Engineer: The target is a nuclear transport factor 2 family protein from Oceanospirillales: MTSIENAVNNLQVLCRAGNVDKLQAECFTPQAMICGEGAPGIASGEATIREVLGYVLEATPNLSISITQAQEITPSVVSTWLQWSCPSDEGPIEFRSLAVWKKVDETWKIVSDMYGLGRF

The starting nanobody, numbered sequentially along its chain, is: QVQLVESGGGLVQAGGSLRLSCAASGSISSFNRVGWYRQAPGKQRELVAAIHNTGARKYADSVKGRFTISRDNAKNTVYLQMNSLKPGDTAVYYCNLKQFGVQGAEDYWGQGTQVTVSS

A model of the two together, with the target as the first chain:
């Protein structure tokens, strides 16, 4: 059984590797929903989620992810308050998210994520 | 609906500079990515430079160090500063506004501006 800390680390590893298809398959449920700062609505559907993930990877190369807080809602549902950071020529780009994870076949996958610019 | 009008293209000698502008008829601050593409005759349209709503910039390898993308959200304008121009930079340049995460969303494209670099 993978801990939520290991799941977040795997998310970071897959984001840094840059393979959108593998990132989506391993870290997100097919029914995942994502909303980012400035987006006109909630993204859903596998093709749309893939597009959002591709954008995130393009916009934040060499990112790191840390857990600011985690909350067990049930034994199979956890929320994580994540701090994301990546270096840039103009200083670190930082954004933060709330991710809700569900246990699927002994692994944790994101079912919902909302993110925006800034730090906790 | 947003309309985009490019300007600043023209004929320039190799080694010269041009600054392209893209005026939008509406707010550009709500778009995830603003960018410049180019298309030379007989080639596919390629990304030249992009600036993301995070502030991150991306450039094609062939233009790194020579081109700079910027934006002025108050003026709803996107810029491309092109220095040290080469004949291989000859193309029609298009600006583009893109939103990710909206099902069925359309990209907005300008009509393009010709850049011709003479040797």
């Amino acid at each position: 059984m993978t801990s939520i800390e290991n799941a977040v680390n795997n998310l970071q590893v897959l984001c840094r590797a840059g393979n959108v298809d593998k990132l989506q398959a391993e870290c997100f449920t097919p029914q995942a929903m994502i909303c980012g700062e400035g987006a006109p609505g909630i993204a859903s559907g596998e093709a749309t989620i893939r597009e959002v993930l591709g954008y995130v990877l393009e916009a934040t190369p060499n990112l790191s992810i840390s857990i600011t807080q985690a909350q067990e809602i049930t034994p199979s549902v956890v929320s994580t308050w994540l701090q994301w950071s990546c270096p840039s020529d103009e200083g670190p780009i930082e954004f933060r998210s709330l991710a809700v994870w569900k246990k699927v076949d002994e692994t944790w996958k994101i079912v919902s994520d909302m993110y925006g610019l800034g730090r906790f | 609906q947003v309309q985009l009008v490019e300007s600043g293209g023209g004929l320039v000698q190799a080694g010269g500079s041009l600054r392209l502008s893209c005026a939008a008829s509406g707010s550009i601050s709500s778009f995830n990515r603003v960018g410049w593409y180019r298309q030379a005759p007989g080639k596919q349209r390629e990304l030249v430079a992009a600036i993301h709503n995070t502030g991150a910039r991306k450039y094609a390898d062939s233009v790194k160090g020579r081109f700079t993308i910027s934006r002025d959200n108050a003026k709803n304008t996107v810029y491309l500063q092109m220095n040290s121009l080469k004949p291989g930079d000859t193309a029609v340049y298009y600006c583009n506004l893109k939103q990710f995460g909206v099902q069925g969303a359309e990209d907005y494209w300008g009509q393009g501006t010709q850049v011709t670099v003479s040797s």

Where is the site?

Analyst: It spans the target's E37–I42 loop, the helix from T48 to A59, and nearby strands and loops carrying P87, E90, I93 and Y115. Every structure and binding outcome here is computed, not measured. The starting nanobody has no reliable placement, so its contacts are unknown.

Engineer: What does R57->K, in CDR2, do to the interaction?

Analyst: Nothing notable is predicted. The positive charge stays, the placement remains uncertain, and we keep the starting design.

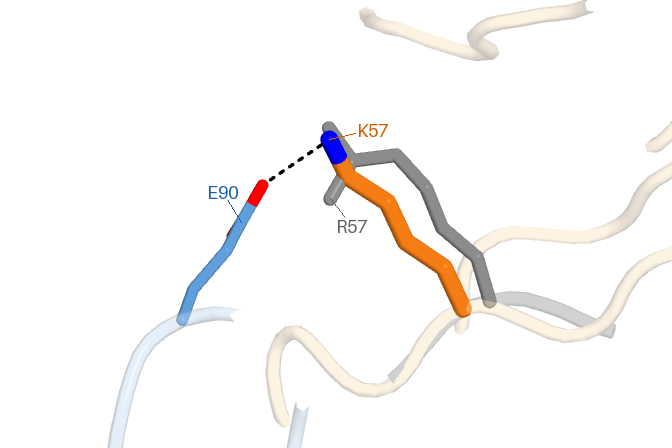
R57->K near target E90, with the old side chain gray, the new one orange and target residues blue. Here and below, any dashes link polar atoms that lie close in one sampled model; the discussion ignores those that don't recur across predictions.

Engineer: In which direction does N32->L/F100->K, in CDR1 and CDR3, push binding?

Analyst: Downward, as modelled. It adds a hydrophobic side chain and trades a ring for a charge, but no dependable pose explains the loss.

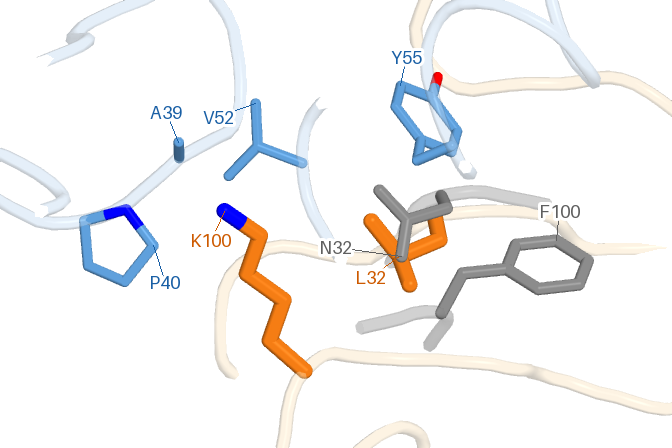
N32->L/F100->K near target A39, P40, V52 and Y55, with the old binder laid onto the new pose.

Engineer: Would Q99->S/G101->M/Q103->L, all in CDR3, mature affinity?

Analyst: No, predicted affinity erodes. The loop becomes greasier without finding a settled position.

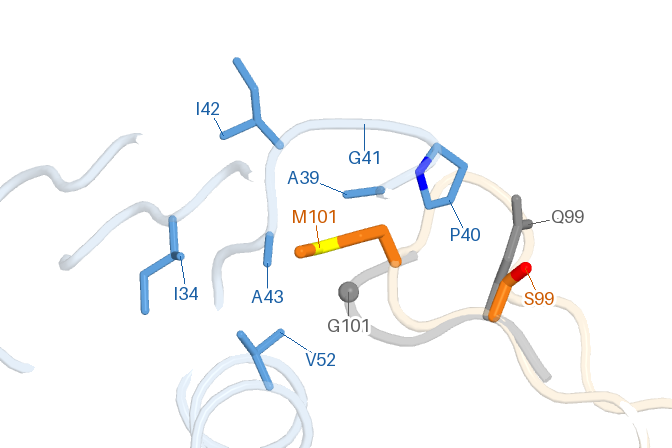
Q99->S/G101->M near target A39 through A43 and V52.

Engineer: What does K98->N, in CDR3, do?

Analyst: It loosens the predicted interaction. A positive charge goes, though I cannot assign it a partner.

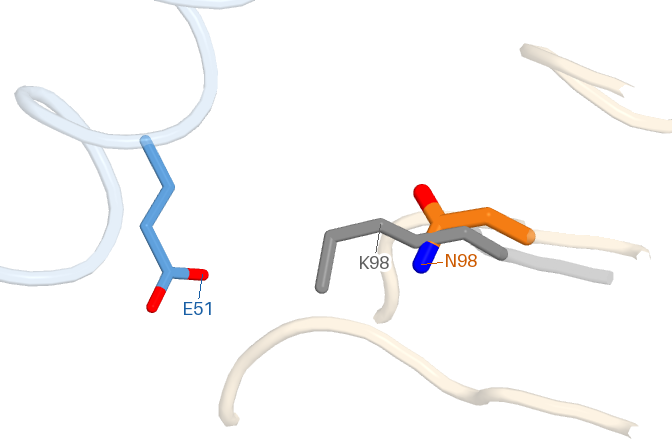
K98->N near target E51.

Engineer: Which way does N32->R/A56->P/F100->Y, across all three CDRs, push binding?

Analyst: Downward in the prediction. The placement is still too uncertain to say why.

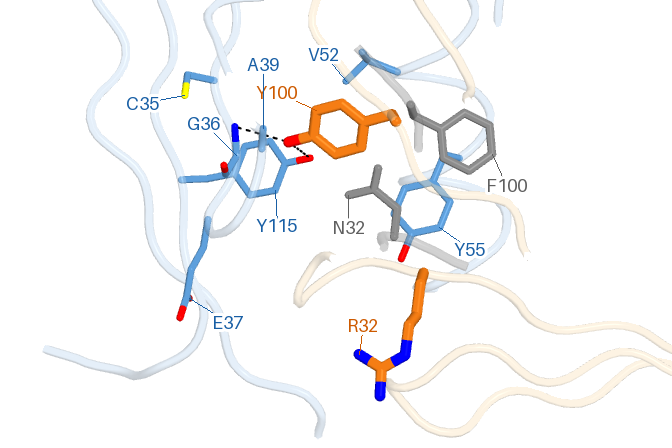
N32->R/F100->Y near target E37, V52, Y55 and Y115.

Engineer: Is N32->K/Q99->I affinity-maturing?

Analyst: No, computed affinity falls, again without trustworthy contacts to interpret.

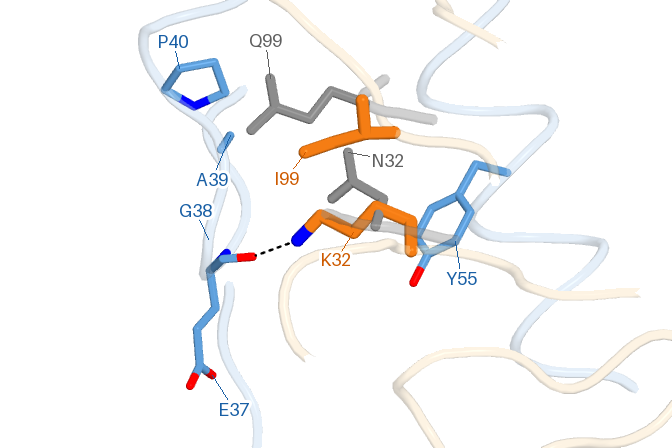
N32->K/Q99->I near target E37 through P40 and Y55.

Engineer: What does R33->S/Q99->R/G101->F do?

Analyst: It weakens the modelled interaction. Moving an arginine from CDR1 to CDR3 and adding a ring leaves the pose unresolved. The starting design is still the current lead.

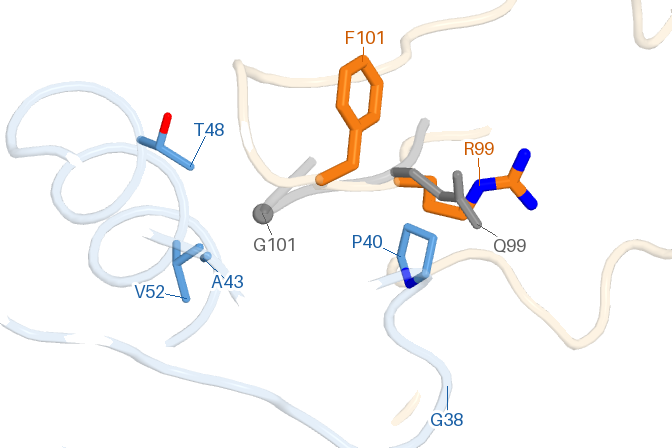
Q99->R/G101->F near target G38, P40, T48 and V52.

Engineer: Where does S29->Y/N32->S, in CDR1, take binding?

Analyst: Upward, by prediction, and this candidate becomes the current lead. A credible pose emerges: Y29 rests against target P40, and S32 forms a backbone hydrogen bond to target Y55. Aromatic rings pair well with proline, and a small residue may suit position 32, since candidates with larger ones there fare worse. Neither change is isolated, though.

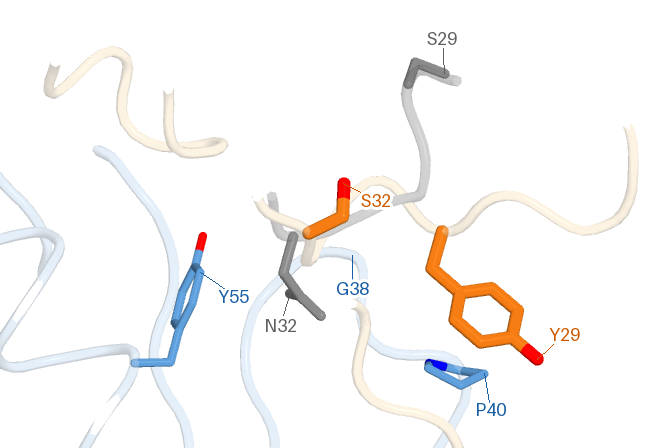
S29->Y/N32->S near target G38, P40 and Y55.

Engineer: F31 in CDR1 touches target G38, A39, V52, Y55 and Y115, with a backbone bond to G38. H52 in CDR2 meets target Y55, E58 and A59. Does F31->L/H52->F mature affinity?

Analyst: Yes, predicted affinity rises, and both changes carry forward. L31 keeps target V52, Y55 and Y115, while binder S30 takes over G38 and bonds to the target's E37 backbone. F52 keeps the histidine's partners, although some other binder contacts go. Perhaps the smaller leucine lets CDR1 settle while phenylalanine offers the helix a less polar face.

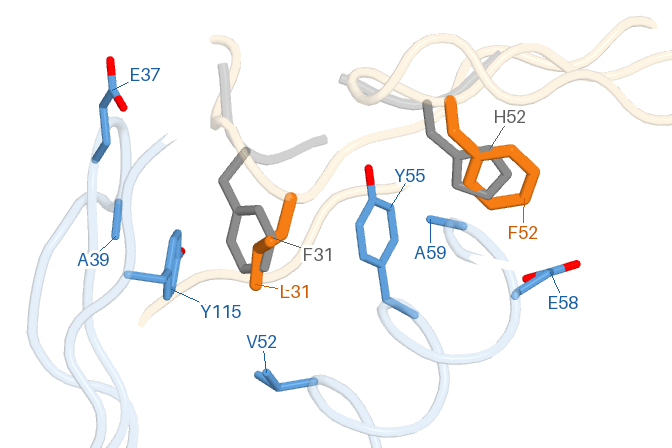
F31->L/H52->F near target V52, Y55, E58, A59 and Y115.

Engineer: T54 in CDR2 hydrogen-bonds to the target's A59 backbone and touches its I93. What does T54->V do?

Analyst: It tightens the modelled interaction, giving a new lead. Valine keeps target I93 but loses the hydrogen bond, and binder R57 and K58 lose their salt bridges. A methyl may suit isoleucine better than a hydroxyl does, but the contacts do not clearly explain the gain.

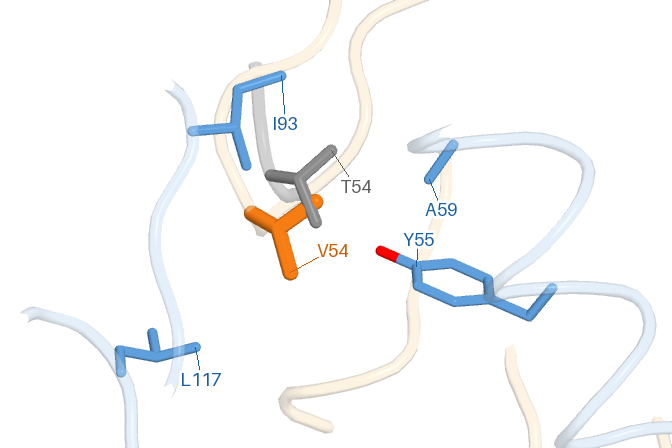
T54->V near target Y55, A59, I93 and L117.

Engineer: R57 now leans on target E90. Which way does R57->K push binding here?

Analyst: Nowhere; predicted binding stays put, and we keep arginine. Lysine adds a salt bridge to target E90, possibly too exposed to water to count for much.

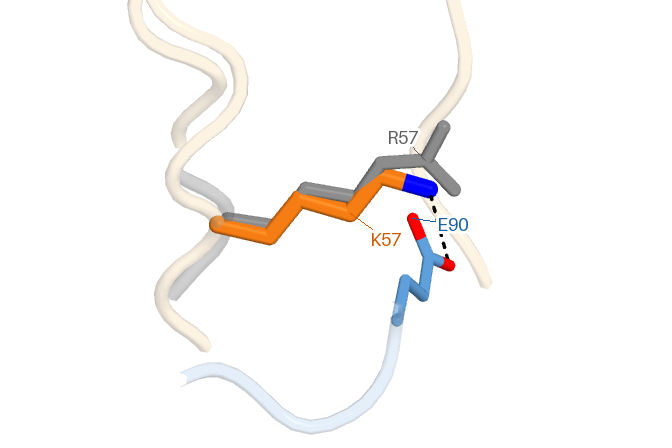
R57->K beside target E90.

Engineer: F52 covers target Y55, E58 and A59, and N53 has a backbone bond to target Y55. G104 in CDR3 grazes target T48 and E51. Would F52->P/N53->H/G104->L mature affinity?

Analyst: No, predicted affinity drops sharply. P52 loses target E58, and H53 only brushes target Y55, although L104 reaches target A47 and E51. Losing both the ring and the backbone bond plausibly weakens CDR2's grip on the helix, but the changes share the blame.

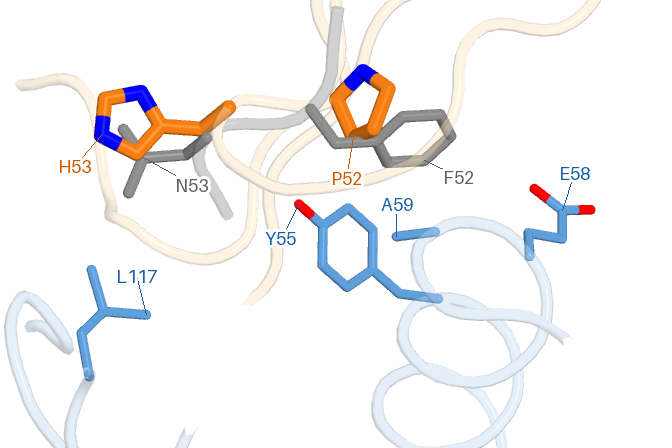
F52->P/N53->H near target Y55, E58, A59 and L117.

Engineer: Y29 sits on target P40, R57 meets target E90, and A105 in CDR3 has a backbone bond to target E51. What does Y29->S/R57->K/A105->S do?

Analyst: It loosens the computed interaction. Each position keeps its partner and K57 gains its salt bridge, but binder S30, S32 and V102 lose links to target Y115, Y55 and G41, respectively. Since R57->K alone is neutral, I suspect the serines, perhaps because S29 covers less of the proline.

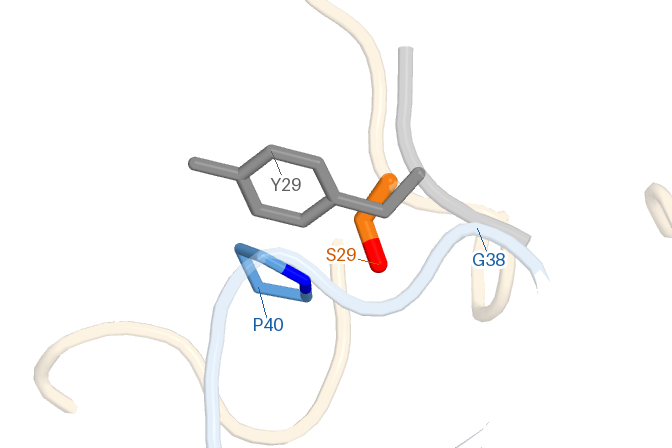
Y29->S near target G38 and P40.

Engineer: R33 forms a salt bridge with target E58, A56 touches target A59, and F100 lies against target E51 and Y55. Where does R33->K/A56->R/F100->I push binding?

Analyst: Upward in the model, making this the current lead. K33 keeps the salt bridge, and binder K58 regains its own to target E58. R56 hydrogen-bonds to the target backbone at A59 and P87 and reaches target P61, while I100 adds target V52. Arginine's reach and isoleucine's branched shape could both help; their contributions are not separated.

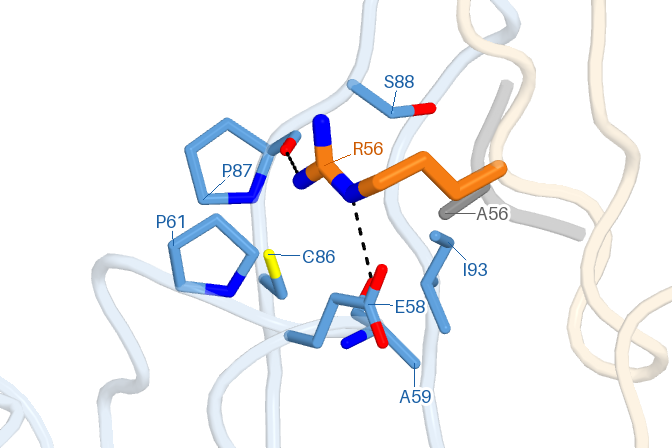
A56->R near target A59, P61 and P87.

Engineer: V54 rests against target I93. Is V54->R affinity-maturing?

Analyst: No, it erodes predicted affinity. Arginine leaves target I93 for L117, suggesting that a long, positively charged side chain fits this spot poorly.

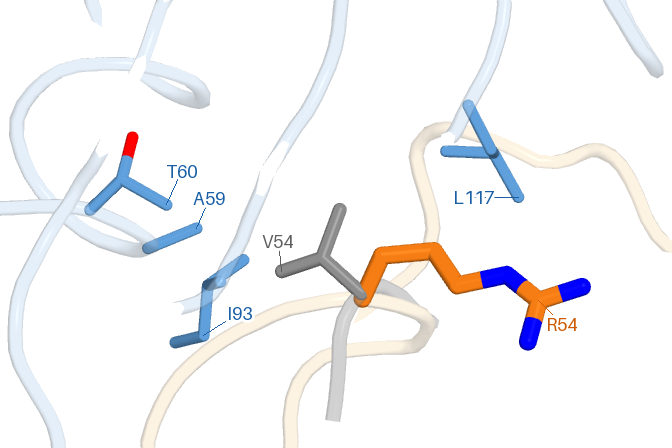
V54->R near target A59, I93 and L117.

Engineer: And what does V54->E do, from the same contact with target I93?

Analyst: Nothing notable; the predicted interaction holds, and valine stays. Glutamate keeps target I93 and hydrogen-bonds to target Y55, which may offset binder S30 losing its bond to target Y115. So the position need not be strictly hydrophobic.

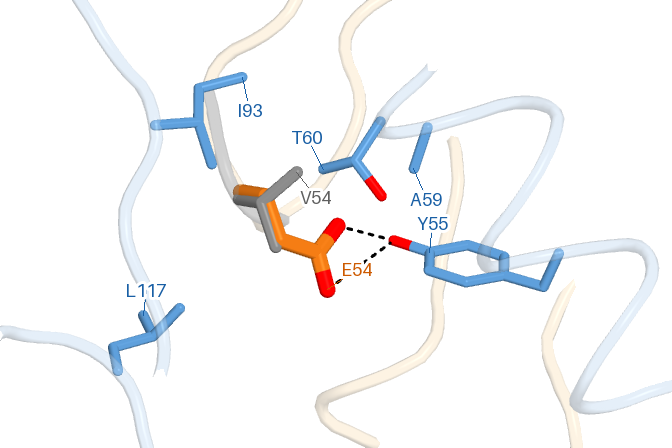
V54->E near target Y55, I93 and L117.

Engineer: S30 bonds to the target's Y115 and to its backbone at E37 and G38. R56 bonds to the target backbone at A59 and P87. Which way does S30->A/R56->L push binding?

Analyst: Downward, as predicted. A30 keeps only target G38, L56 makes nonpolar contact with target A59 and I93, and binder K58 loses its salt bridge. Neither new side chain can hydrogen-bond, which probably explains the loss, though not how it divides.

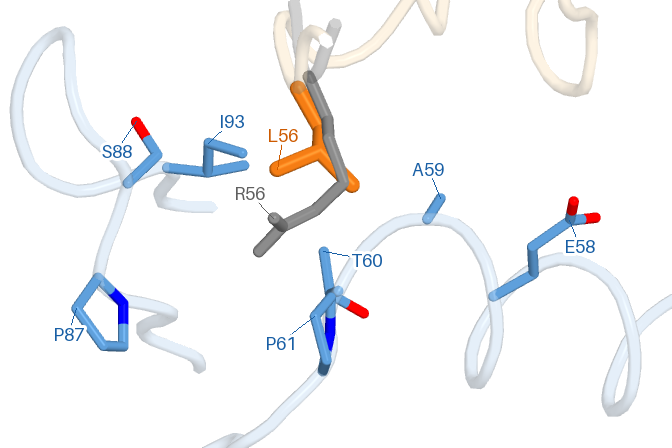
R56->L near target A59, P61, P87 and I93.

Engineer: Which design is best overall?

Analyst: The one carrying S29->Y/F31->L/N32->S/R33->K/H52->F/T54->V/A56->R/F100->I. It has a confidently modelled interface and is predicted to bind far better than the start.

Its sequence is: QVQLVESGGGLVQAGGSLRLSCAASGSIYSLSKVGWYRQAPGKQRELVAAIFNVGRRKYADSVKGRFTISRDNAKNTVYLQMNSLKPGDTAVYYCNLKQIGVQGAEDYWGQGTQVTVSS

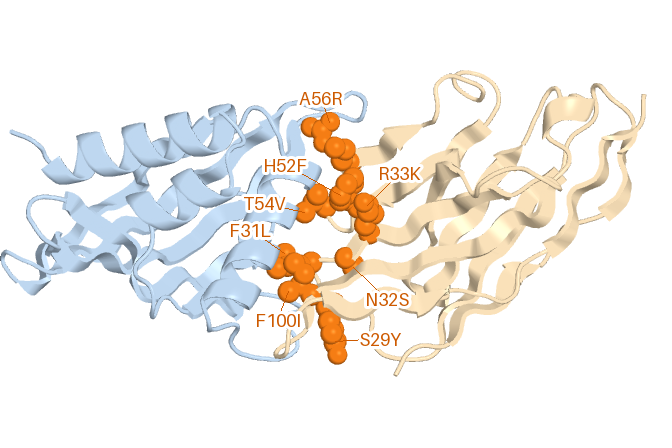
The final complex, with the target pale blue, the binder pale orange and side chains that differ from the start as orange spheres.

Engineer: What does this target want from a binder?

Analyst: The predictions favor nonpolar cover around target Y55, supplied by binder L31, F52 and I100, with backbone bonds to that tyrosine from binder S32 and N53. Along the target's E37–G41 loop, they favor an aromatic at binder position 29, a small hydrogen-bonding residue at 30 and nonpolar contact from V102. Binder K33 and K58 complement target E58, and a long hydrogen-bond donor at binder position 56 reaches the target backbone. Binder position 54 accepts valine or glutamate against target I93, and 57 takes either arginine or lysine.

The predictions argue against arginine at binder position 54. Less certainly, since these changes come in groups, they disfavor bulk at 32, proline at 52 with histidine at 53, and stripping the polar side chains from 30 and 56.